# Designing a minibinder for 1-deoxy-D-xylulose-5-phosphate synthase, swap by swap

The target is 1-deoxy-D-xylulose-5-phosphate synthase from a Syntrophorhabdus species, possibly just one domain of it.

Target sequence: MVIMSPKDENELRHMIKTALDYSGGPIAVRYPRSDGVGAKIDQDVFSIPIGSWESLQDGHDAVLLAVGSMVYPSLEAGSLLRRDGFHVGVVNARFVKPLDDAFLTRIANQHKFVVTLEENVLAGGFGSAVVEFLIDHDFQDVRVKRIGLPDCFVEHGAQTLLRGHHGLSPDKIADTVRSFLEHNGAPKATKLYE

Starting binder, which serves as the first parent sequence: GVKVGGVEVRAFWIDKNGEIKELEEEELSEDEEKLEEQIEEVVEETVGNVLIVFDPEKDGVFVFIDKDVSEEDVEKVLEKVSNIVKEIFENN

Predicted structure:
Amino acid sequence: MVIMSPKDENELRHMIKTALDYSGGPIAVRYPRSDGVGAKIDQDVFSIPIGSWESLQDGHDAVLLAVGSMVYPSLEAGSLLRRDGFHVGVVNARFVKPLDDAFLTRIANQHKFVVTLEENVLAGGFGSAVVEFLIDHDFQDVRVKRIGLPDCFVEHGAQTLLRGHHGLSPDKIADTVRSFLEHNGAPKATKLYE
Amino acid sequence: GVKVGGVEVRAFWIDKNGEIKELEEEELSEDEEKLEEQIEEVVEETVGNVLIVFDPEKDGVFVFIDKDVSEEDVEKVLEKVSNIVKEIFENN
């Protein structure tokens, strides 16, 4: 089954068109129950190529592969990280299945640090599929940090509040990515002046 | 509501004219056996979300909504999806 996740209401319209035009089998659109992000609505609706991701921001320090509701929080996290001197790419990983194999291969050849972001349980999720792809295609040098929900009871409530509790707010995403990059970079043992 | 893959949801059918019908468990399991297996696999990941499933053998979409979503939000989601489906079939 093909599985898509829109970043906003505009992409939802394109994804419903994509689903209605698709004849290769069952196709699903998975999007959050919360209010939309107020995206500009395109005049026309078109089919998205199956298995295609979208680059939203370039950056050489790491690439954030964000699914659905995590796309805009990841863009904001990218802005916060830039203030700290970290330039991260942000990708709208709008197909959870299939992965964009060509895009992911290019990322793996150009980057050592990849972060996956999903508002879903990490076990068996999007991040797991990305790691599996990288291992199976001999990209073992790529370091991956997965950001998502723990395998436990998930509370109900406002989306913003739930994201804060599970480390999915832009500030907490930025903190996790910064720690990931710093842990694999300069050690804190630079206190030689003492 | 109905139970799909161990998750309690409200299930709807939206046809090409944008007409909405809420489905009972019997309607879902009896009429859509082949699609049901694929839906169950995906719905387990739909906690707190809306899932829209399309089968190319049918002229419409299934919509599955978490049972804990408010009636107001259910109505908003269904109206939005219905309007999009209608727009696409009228213009394409």

Nothing here has been measured in a lab: the structures are computed, and each effect is called from how well a structure prediction model rates the interface, always against the parent sequence, meaning the best design so far.

## Trial 1: Gln38 to Asp, Glu87 to Lys

Do the swaps Gln38 to Asp and Glu87 to Lys bring about stronger binding than that of the parent sequence?

Result: No; predicted binding matches the parent sequence, which stays. On the binder's first helix, Gln38 rests against the target's Met1 and Pro26, and the shorter Asp38 hardly reaches them. On the second helix, Glu87 forms a salt bridge with the target's Arg13, whereas Lys87 faces it with the same charge. Neither contact seems essential to the prediction.

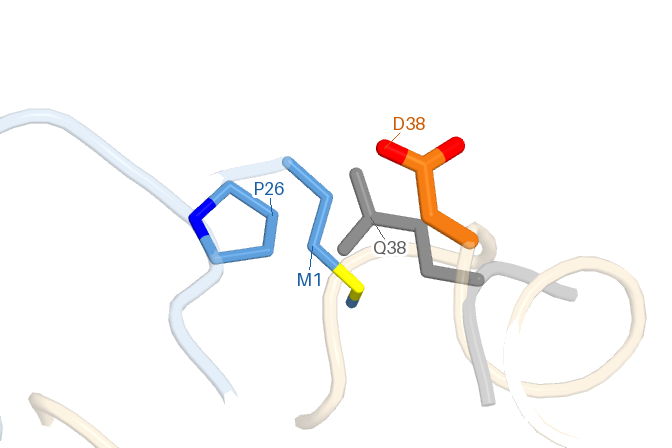
Gln38 to Asp beside the target's Met1 and Pro26, with the old side chain gray, the new one orange and the target's residues blue. Only one of the repeated predictions is pictured each time, with dashes for its possible hydrogen bonds; the text follows the consensus of the predictions, so the two can differ.

## Trial 2: Asn49 to Asp, Val50 to Asn, Val53 to Ile

Do Asn49 to Asp, Val50 to Asn and Val53 to Ile do anything to binding at all?

Result: Not really; the set is predicted to be neutral, and the parent sequence stands. In the loop before the binder's strand, residue 49 moves from the target's Tyr31 to Pro32. Asn50, on the strand, keeps both the backbone pairing and the side-chain contact with Tyr31. Ile53 touches the target as lightly as Val53 did. The surviving strand pairing may be why little changes.

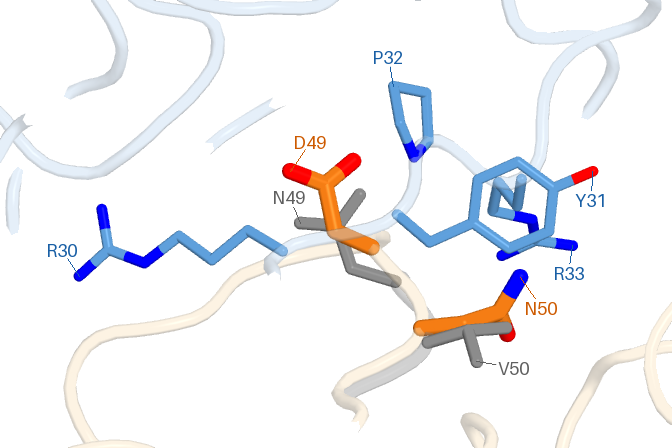
Asn49 to Asp and Val50 to Asn near the target's Arg30, Tyr31, Pro32 and Arg33.

## Trial 3: Gly48 to Ala, Glu87 to Arg

After Gly48 to Ala and Glu87 to Arg, does the binder bind the target more or less avidly?

Result: Apparently neither; predicted binding looks unchanged, so neither swap is kept. Residue 48, in the loop, has only faint contact with the target before and after. Arg87 gives up the salt bridge with the target's Arg13, as expected when two positive charges meet, and finds no lasting partner. Elsewhere, Val47 gains the target's Leu149 while Val69 loses Arg33, so gains and losses may offset each other.

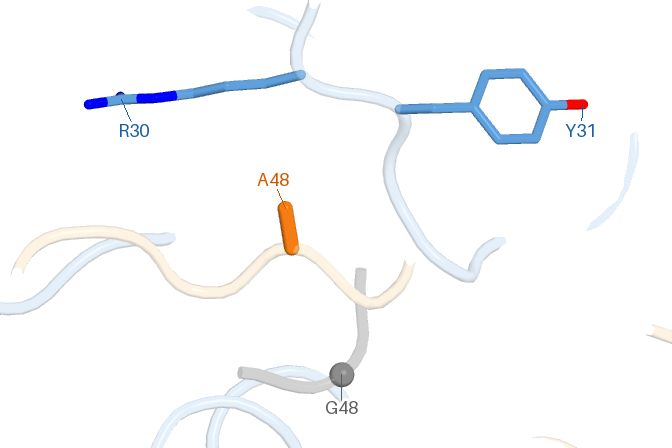
Gly48 to Ala near the target's Arg30 and Tyr31, with the old binder laid onto the new pose.

## Trial 4: Glu45 to Asp, Asp68 to Glu, Val81 to Ile

Verdict on Glu45 to Asp, Asp68 to Glu and Val81 to Ile?

Result: Neutral, by prediction; the parent sequence remains. At the end of the first helix, Glu45 only grazes the target's Arg30 and Asn120, while Asp45 forms a salt bridge with Arg30. In a loop, Glu68 hydrogen-bonds to the target's His156, where Asp68 merely lay against it. Ile81, on the second helix, touches Ile16 as faintly as Val81 did. The new polar contacts bring no predicted gain, and the contacts don't say why.

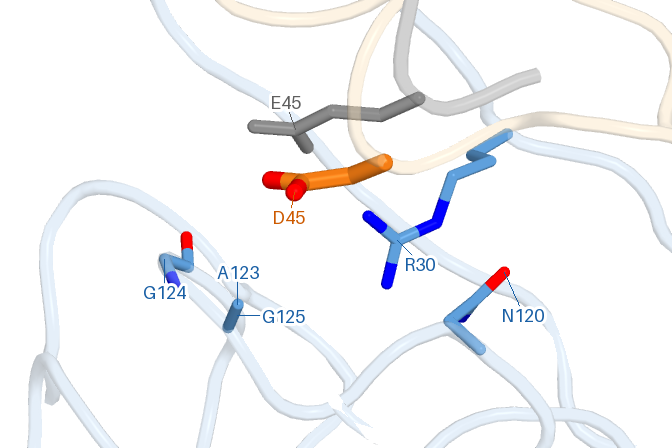
Glu45 to Asp among the target's Arg30, Asn120, Ala123, Gly124 and Gly125.

## Trial 5: Glu33 to Lys, Glu44 to Lys, Val69 to Ile

Do Glu33 to Lys, Glu44 to Lys and Val69 to Ile bring about stronger binding than that of the parent sequence?

Result: No; the prediction puts binding level with the parent sequence, which carries on. Residues 33 and 44, both on the first helix, have no lasting contact with the target in either form. Ile69, in a loop, lies against the target's Arg33 just as Val69 does. With the contacts preserved, an unchanged prediction is unsurprising.

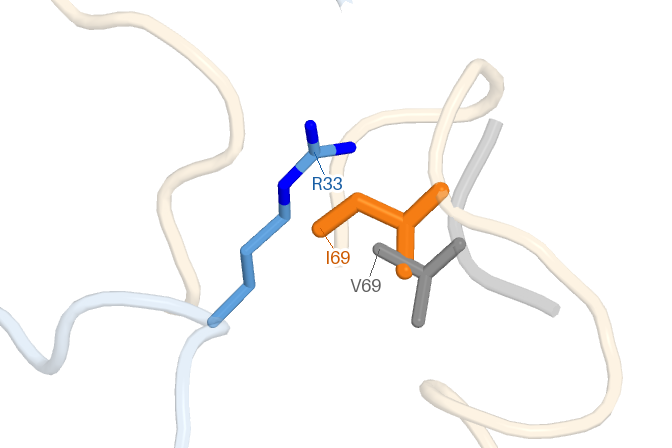
Val69 to Ile beside the target's Arg33.

## Trial 6: Ile52 to Val, Pro56 to Phe, Ile88 to Met

Do Ile52 to Val, Pro56 to Phe and Ile88 to Met do anything to binding at all?

Result: Yes, the set is predicted to weaken it, and all three are dropped. Val52 keeps the strand's backbone pairing with the target's Val29. Phe56, in the loop after the strand, gains Tyr22 and Ile27. On the second helix, Met88 trades the target's Ile16 for Val45 and keeps Lys17 and Leu20. Val69 loses Arg33, but the contacts don't clearly explain the drop, nor single out a swap.

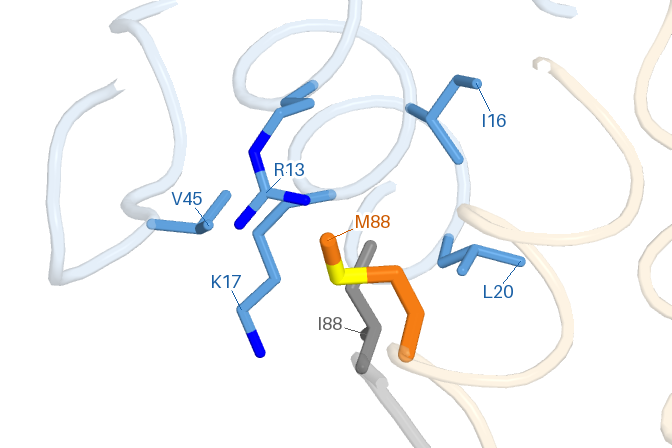
Ile88 to Met among the target's Arg13, Ile16, Lys17, Leu20 and Val45.

## Trial 7: Glu45 to Met, Phe54 to Leu

After Glu45 to Met and Phe54 to Leu, does the binder bind the target more or less avidly?

Result: Apparently neither; binding is predicted to hold steady, and the parent sequence is kept. On the strand, Phe54 fills a greasy patch formed by the target's Ala19, Leu20 and Ile27 and pairs with Ile27 through the backbone. Leu54 keeps Ala19 and Leu20 but loses Ile27. Met45 has only light contacts. Leu54 is still hydrophobic, which may be enough here.

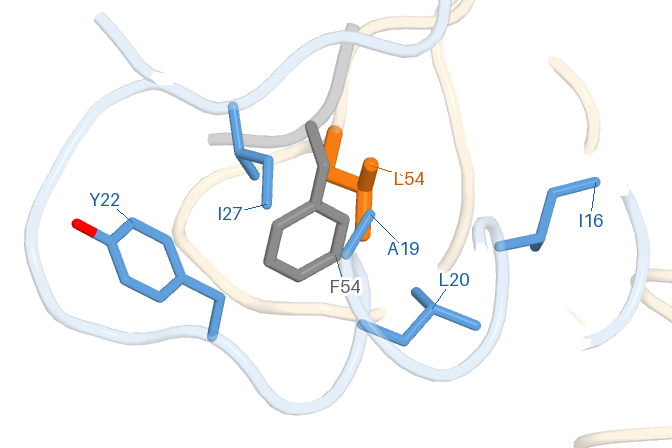
Phe54 to Leu among the target's Ile16, Ala19, Leu20, Tyr22 and Ile27.

## Trial 8: Gln38 to Trp, Ile88 to Glu

Verdict on Gln38 to Trp and Ile88 to Glu?

Result: Neutral, as modelled; the parent sequence is unchanged. Trp38 still rests on the target's Met1 and Pro26. Glu88 leaves Ile16 but stays against Lys17 and Leu20. New salt bridges appear elsewhere, from the binder's Glu41 to the target's Lys97 and from Glu44 to Arg30. Being negative beside Lys17 may help Glu88 to be tolerated in place of a greasy side chain.

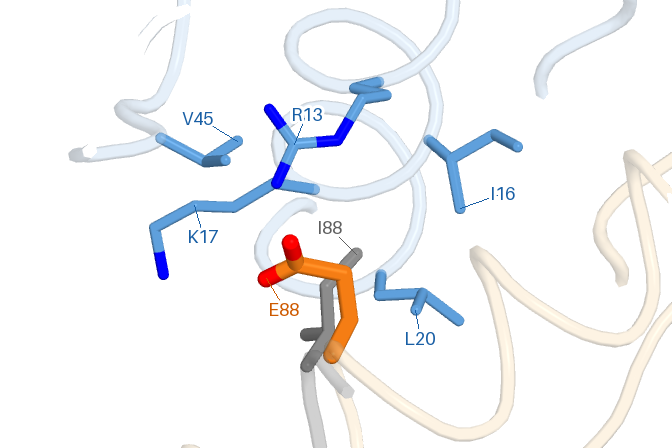
Ile88 to Glu among the target's Arg13, Ile16, Lys17, Leu20 and Val45.

## Trial 9: Glu45 to Leu, Asn49 to Arg, Val77 to Arg

Do Glu45 to Leu, Asn49 to Arg and Val77 to Arg bring about stronger binding than that of the parent sequence?

Result: No; predicted binding matches, and none of the three is carried forward. Arg49 leaves Tyr31 for the target's Glu119, with a salt bridge, and hydrogen-bonds to Asn120. Arg77, on the second helix, stays on Tyr31 and adds a salt bridge with the target's Asp35. Leu45 touches only lightly. Burying charged groups has a cost, which may cancel these gains.

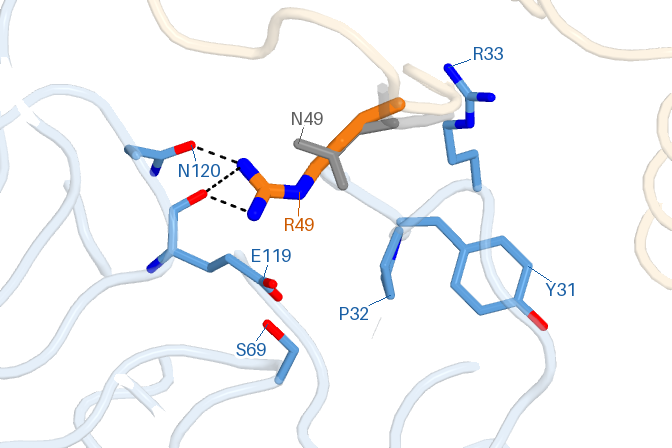
Asn49 to Arg among the target's Tyr31, Pro32, Arg33, Ser69, Glu119 and Asn120.

## Trial 10: Glu45 to Trp, Asn49 to Tyr, Val50 to Glu

Do Glu45 to Trp, Asn49 to Tyr and Val50 to Glu do anything to binding at all?

Result: Not really; the prediction is neutral and the parent sequence stays. Trp45 settles against the target's Val96 and Gly125. Tyr49 swaps Tyr31 for a slight touch on Arg33. Glu50 loses the backbone pairing with Tyr31, a real cost on paper, while Glu41 gains a salt bridge with Lys97. The new contacts may make up for the lost one.

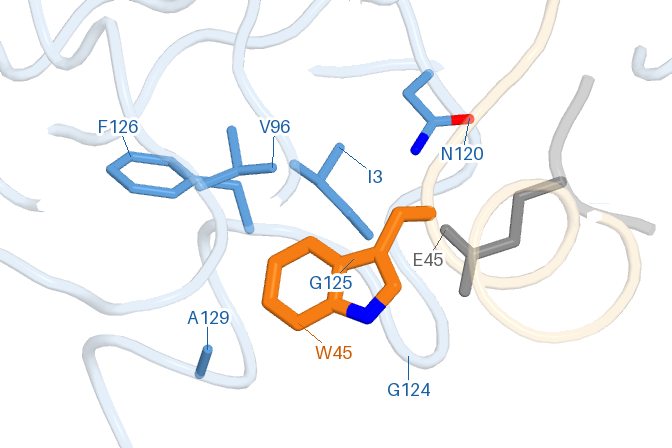
Glu45 to Trp among the target's Ile3, Val96, Asn120, Gly124, Gly125, Phe126 and Ala129, with the old binder laid onto the new pose.

## Trial 11: Leu35 to Tyr, Gln38 to Gly, Glu45 to His

After Leu35 to Tyr, Gln38 to Gly and Glu45 to His, does the binder bind the target more or less avidly?

Result: Apparently neither; predicted binding looks the same, and the parent sequence holds. Residue 35, on the first helix, makes no lasting contact either way. Gly38, without a side chain, gives up Pro26 and nearly all of Met1. His45 hydrogen-bonds to the backbone of the target's Ala123 and pairs through its own backbone with Val121. That gain may offset the loss at 38.

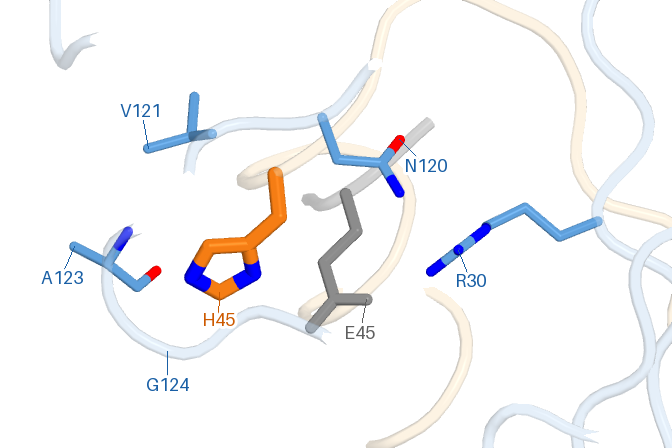
Glu45 to His among the target's Arg30, Asn120, Val121, Ala123 and Gly124.

## Trial 12: Leu35 to Phe, Leu51 to Tyr, Ile84 to Val

Verdict on Leu35 to Phe, Leu51 to Tyr and Ile84 to Val?

Result: Neutral, the prediction says, so the parent sequence is retained. The binder shifts its pose somewhat. Tyr51, on the strand, still lies against the target's Arg30. Val84, on the second helix, keeps Arg13 and Ile16 but is too short to hold Leu12. Phe35 finds nothing lasting. Glu41 gains Met1 and a salt bridge with Lys97, which may balance the smaller contact at 84.

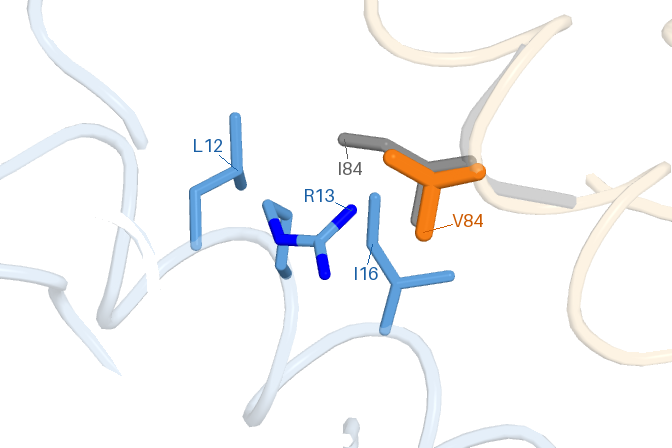
Ile84 to Val beside the target's Leu12, Arg13 and Ile16.

## Trial 13: Val43 to Met, Thr46 to Gln

Do Val43 to Met and Thr46 to Gln bring about stronger binding than that of the parent sequence?

Result: Yes, stronger binding is predicted, and both swaps enter the new parent sequence. Residue 43, on the first helix, lacks lasting target contact before and after. In the loop that follows, Thr46 has none either, but Gln46 lies against the target's Arg33. Gln38 now hydrogen-bonds to the backbone of Met1, though Val42 loses Ile3. The longer, polar Gln46 plausibly contributes, but the swaps are not separated.

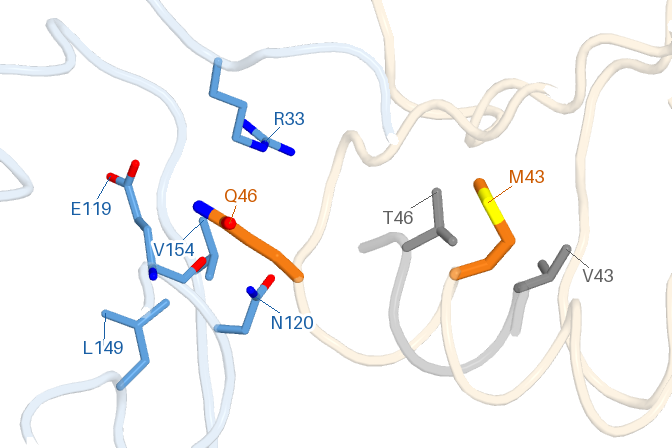
Thr46 to Gln and Val43 to Met near the target's Arg33, Glu119, Asn120, Leu149 and Val154, with the old binder laid onto the new pose.

## Trial 14: Gln38 to Lys, Gln46 to Leu

Do Gln38 to Lys and Gln46 to Leu do anything to binding at all?

Result: Yes, together they are predicted to weaken it, so the parent sequence keeps both glutamines. Lys38 loses the hydrogen bond to Met1's backbone, though it still rests on Met1 and regains Pro26. Leu46 leaves the target's Arg33 for Arg30. A greasy side chain offers an arginine no hydrogen bond, which may be part of the loss; the two swaps cannot be told apart.

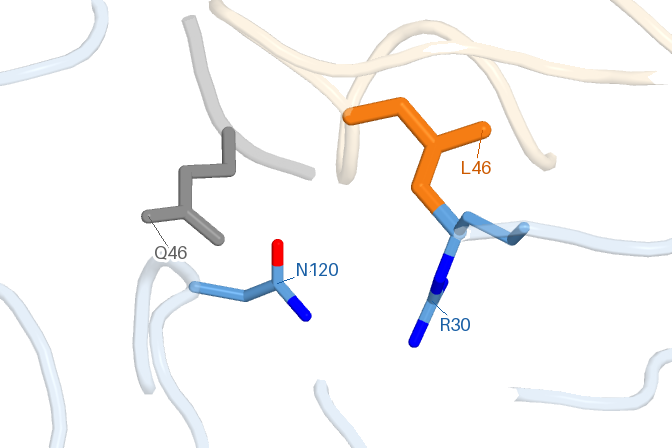
Gln46 to Leu near the target's Arg30 and Asn120, with the old binder laid onto the new pose.

## Trial 15: Glu45 to Arg, Ile88 to Met

After Glu45 to Arg and Ile88 to Met, does the binder bind the target more or less avidly?

Result: Apparently neither; binding is predicted to stay put, as does the parent sequence. Glu45 has a salt bridge with the target's Arg30 and touches Asn120. Arg45 gives these up and hydrogen-bonds instead to the backbone of Val121 and Ala123. Met88 again trades Ile16 for Val45. One set of polar contacts seems to replace another.

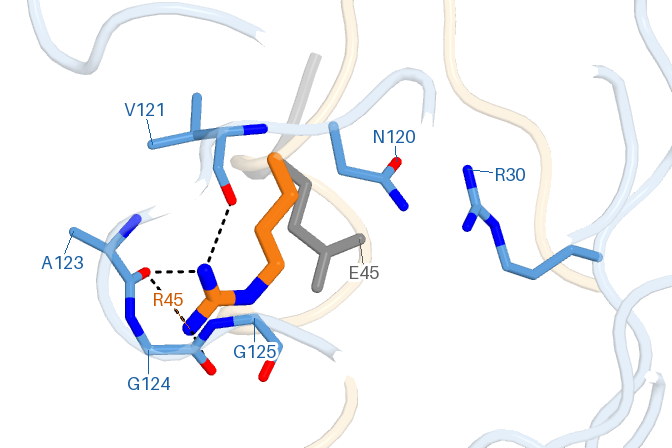
Glu45 to Arg among the target's Arg30, Asn120, Val121, Ala123, Gly124 and Gly125.

## Trial 16: Leu35 to Val, Val47 to Lys, Glu87 to Tyr

Verdict on Leu35 to Val, Val47 to Lys and Glu87 to Tyr?

Result: Beneficial, by prediction; all three join the parent sequence. Val35 stays against the target's Pro26, as Leu35 was. Lys47, in the loop, keeps its backbone hydrogen bond to Arg33 and adds contact with Phe153. Tyr87 gives up the salt bridge with Arg13, hydrogen-bonds to the backbone of Gln43 and lies against Val45. The added contacts at 47 and 87 may help, but credit cannot be divided.

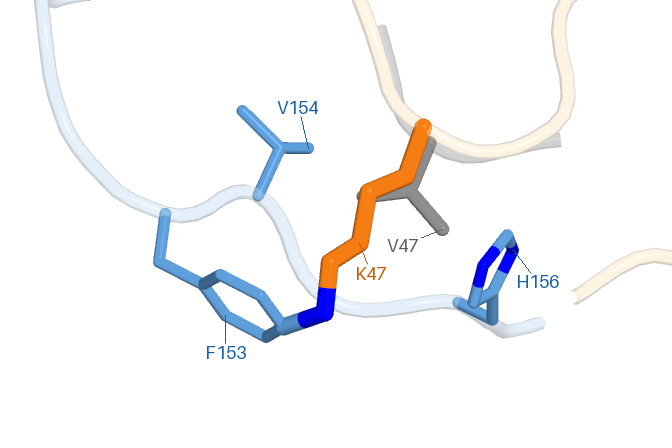
Val47 to Lys beside the target's Phe153, Val154 and His156.

## Trial 17: Gln46 to Tyr, Lys80 to Glu, Asn92 to Val

Do Gln46 to Tyr, Lys80 to Glu and Asn92 to Val bring about stronger binding than that of the parent sequence?

Result: No, binding is predicted to weaken, and the parent sequence survives intact. Gln46 hydrogen-bonds to the target's Arg33 and touches Leu149 and Val154; Tyr46 loses all of these for Arg30 and Asn120. On the second helix, Glu80 leaves the target's Glu9, which the positive Lys80 suits better. Val92 loses a faint touch on Lys17. Losses at 46 and 80 may both matter.

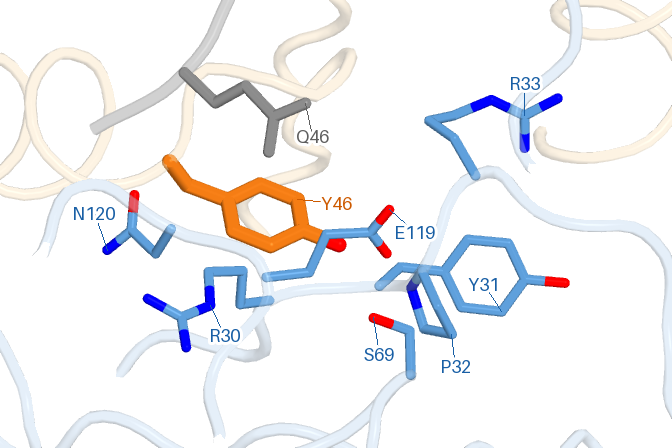
Gln46 to Tyr among the target's Arg30, Tyr31, Pro32, Arg33, Ser69, Glu119 and Asn120.

## Trial 18: Leu51 to Ile, Ile52 to Thr

Do Leu51 to Ile and Ile52 to Thr do anything to binding at all?

Result: Yes, the pair is predicted to weaken it, and the parent sequence stays. Leu51 lies against the target's Ala28 and Arg30, contacts that Ile51 loses. Thr52 keeps the backbone pairing with Val29. Gln46 also comes away from Arg33, and Gln38 loses its hydrogen bond to Met1. These losses may explain the drop, without showing which swap causes it.

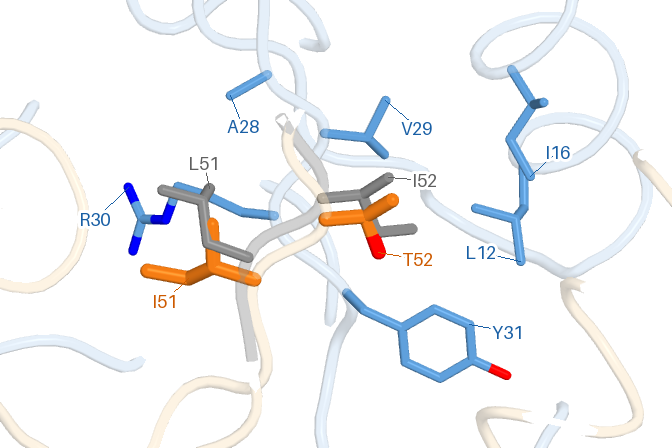
Ile52 to Thr and Leu51 to Ile among the target's Leu12, Ile16, Ala28, Val29, Arg30 and Tyr31.

## The overall best

The best design is the parent sequence left by trial 16. It carries Leu35 to Val, Val43 to Met, Thr46 to Gln, Val47 to Lys and Glu87 to Tyr, and is predicted to bind far better than the starting binder.

Final binder: GVKVGGVEVRAFWIDKNGEIKELEEEELSEDEEKVEEQIEEVMEEQKGNVLIVFDPEKDGVFVFIDKDVSEEDVEKVLEKVSNIVKYIFENN

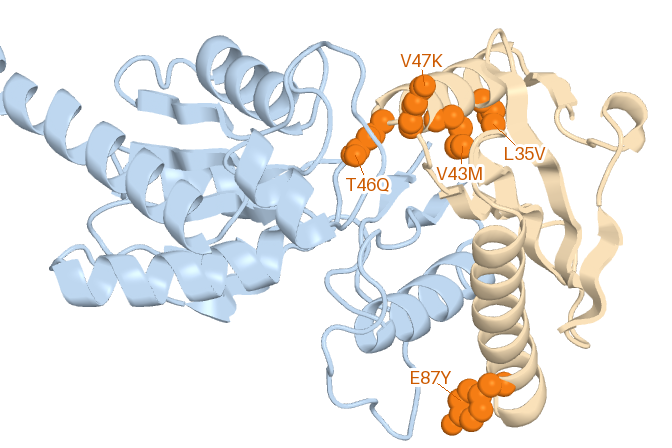
The whole final complex, target pale blue and binder pale orange, with the side chains that differ from the start as orange spheres.

## What this target wants from a binder

The predictions favor a binder strand, residues 50 to 54, that pairs with the target's strand from Ile27 to Tyr31. Leu51 and Ile52 are best left alone: Ile52 was changed in two sets, and both are predicted to be weaker, though never tested singly. Position 54 wants a hydrophobic side chain against Ala19 and Leu20; Phe and Leu both serve.

The second helix supplies Ile84 and Ile88, facing Leu12, Ile16, Lys17 and Leu20. Val84 is tolerated, as is Glu88 in its set; Met88 is neutral in one set and part of a weaker one. Lys80 suits Glu9, and a negative charge there is a risk. At 87, Tyr comes with a predicted gain, while Lys and Arg add nothing.

In the loop, position 46 favors Gln, long and polar, beside Arg33; the sets bringing Leu or Tyr there are both predicted to be weaker. Lys47 beside Phe153 is a promising companion. Position 45 is permissive, accepting acidic, basic, greasy and aromatic side chains alike, so it is a poor place to look for large gains. Position 38 tolerates much, but Lys38 appears in a weaker set. Above all, a new salt bridge or hydrogen bond is no guarantee of a better prediction: several appear here with no gain.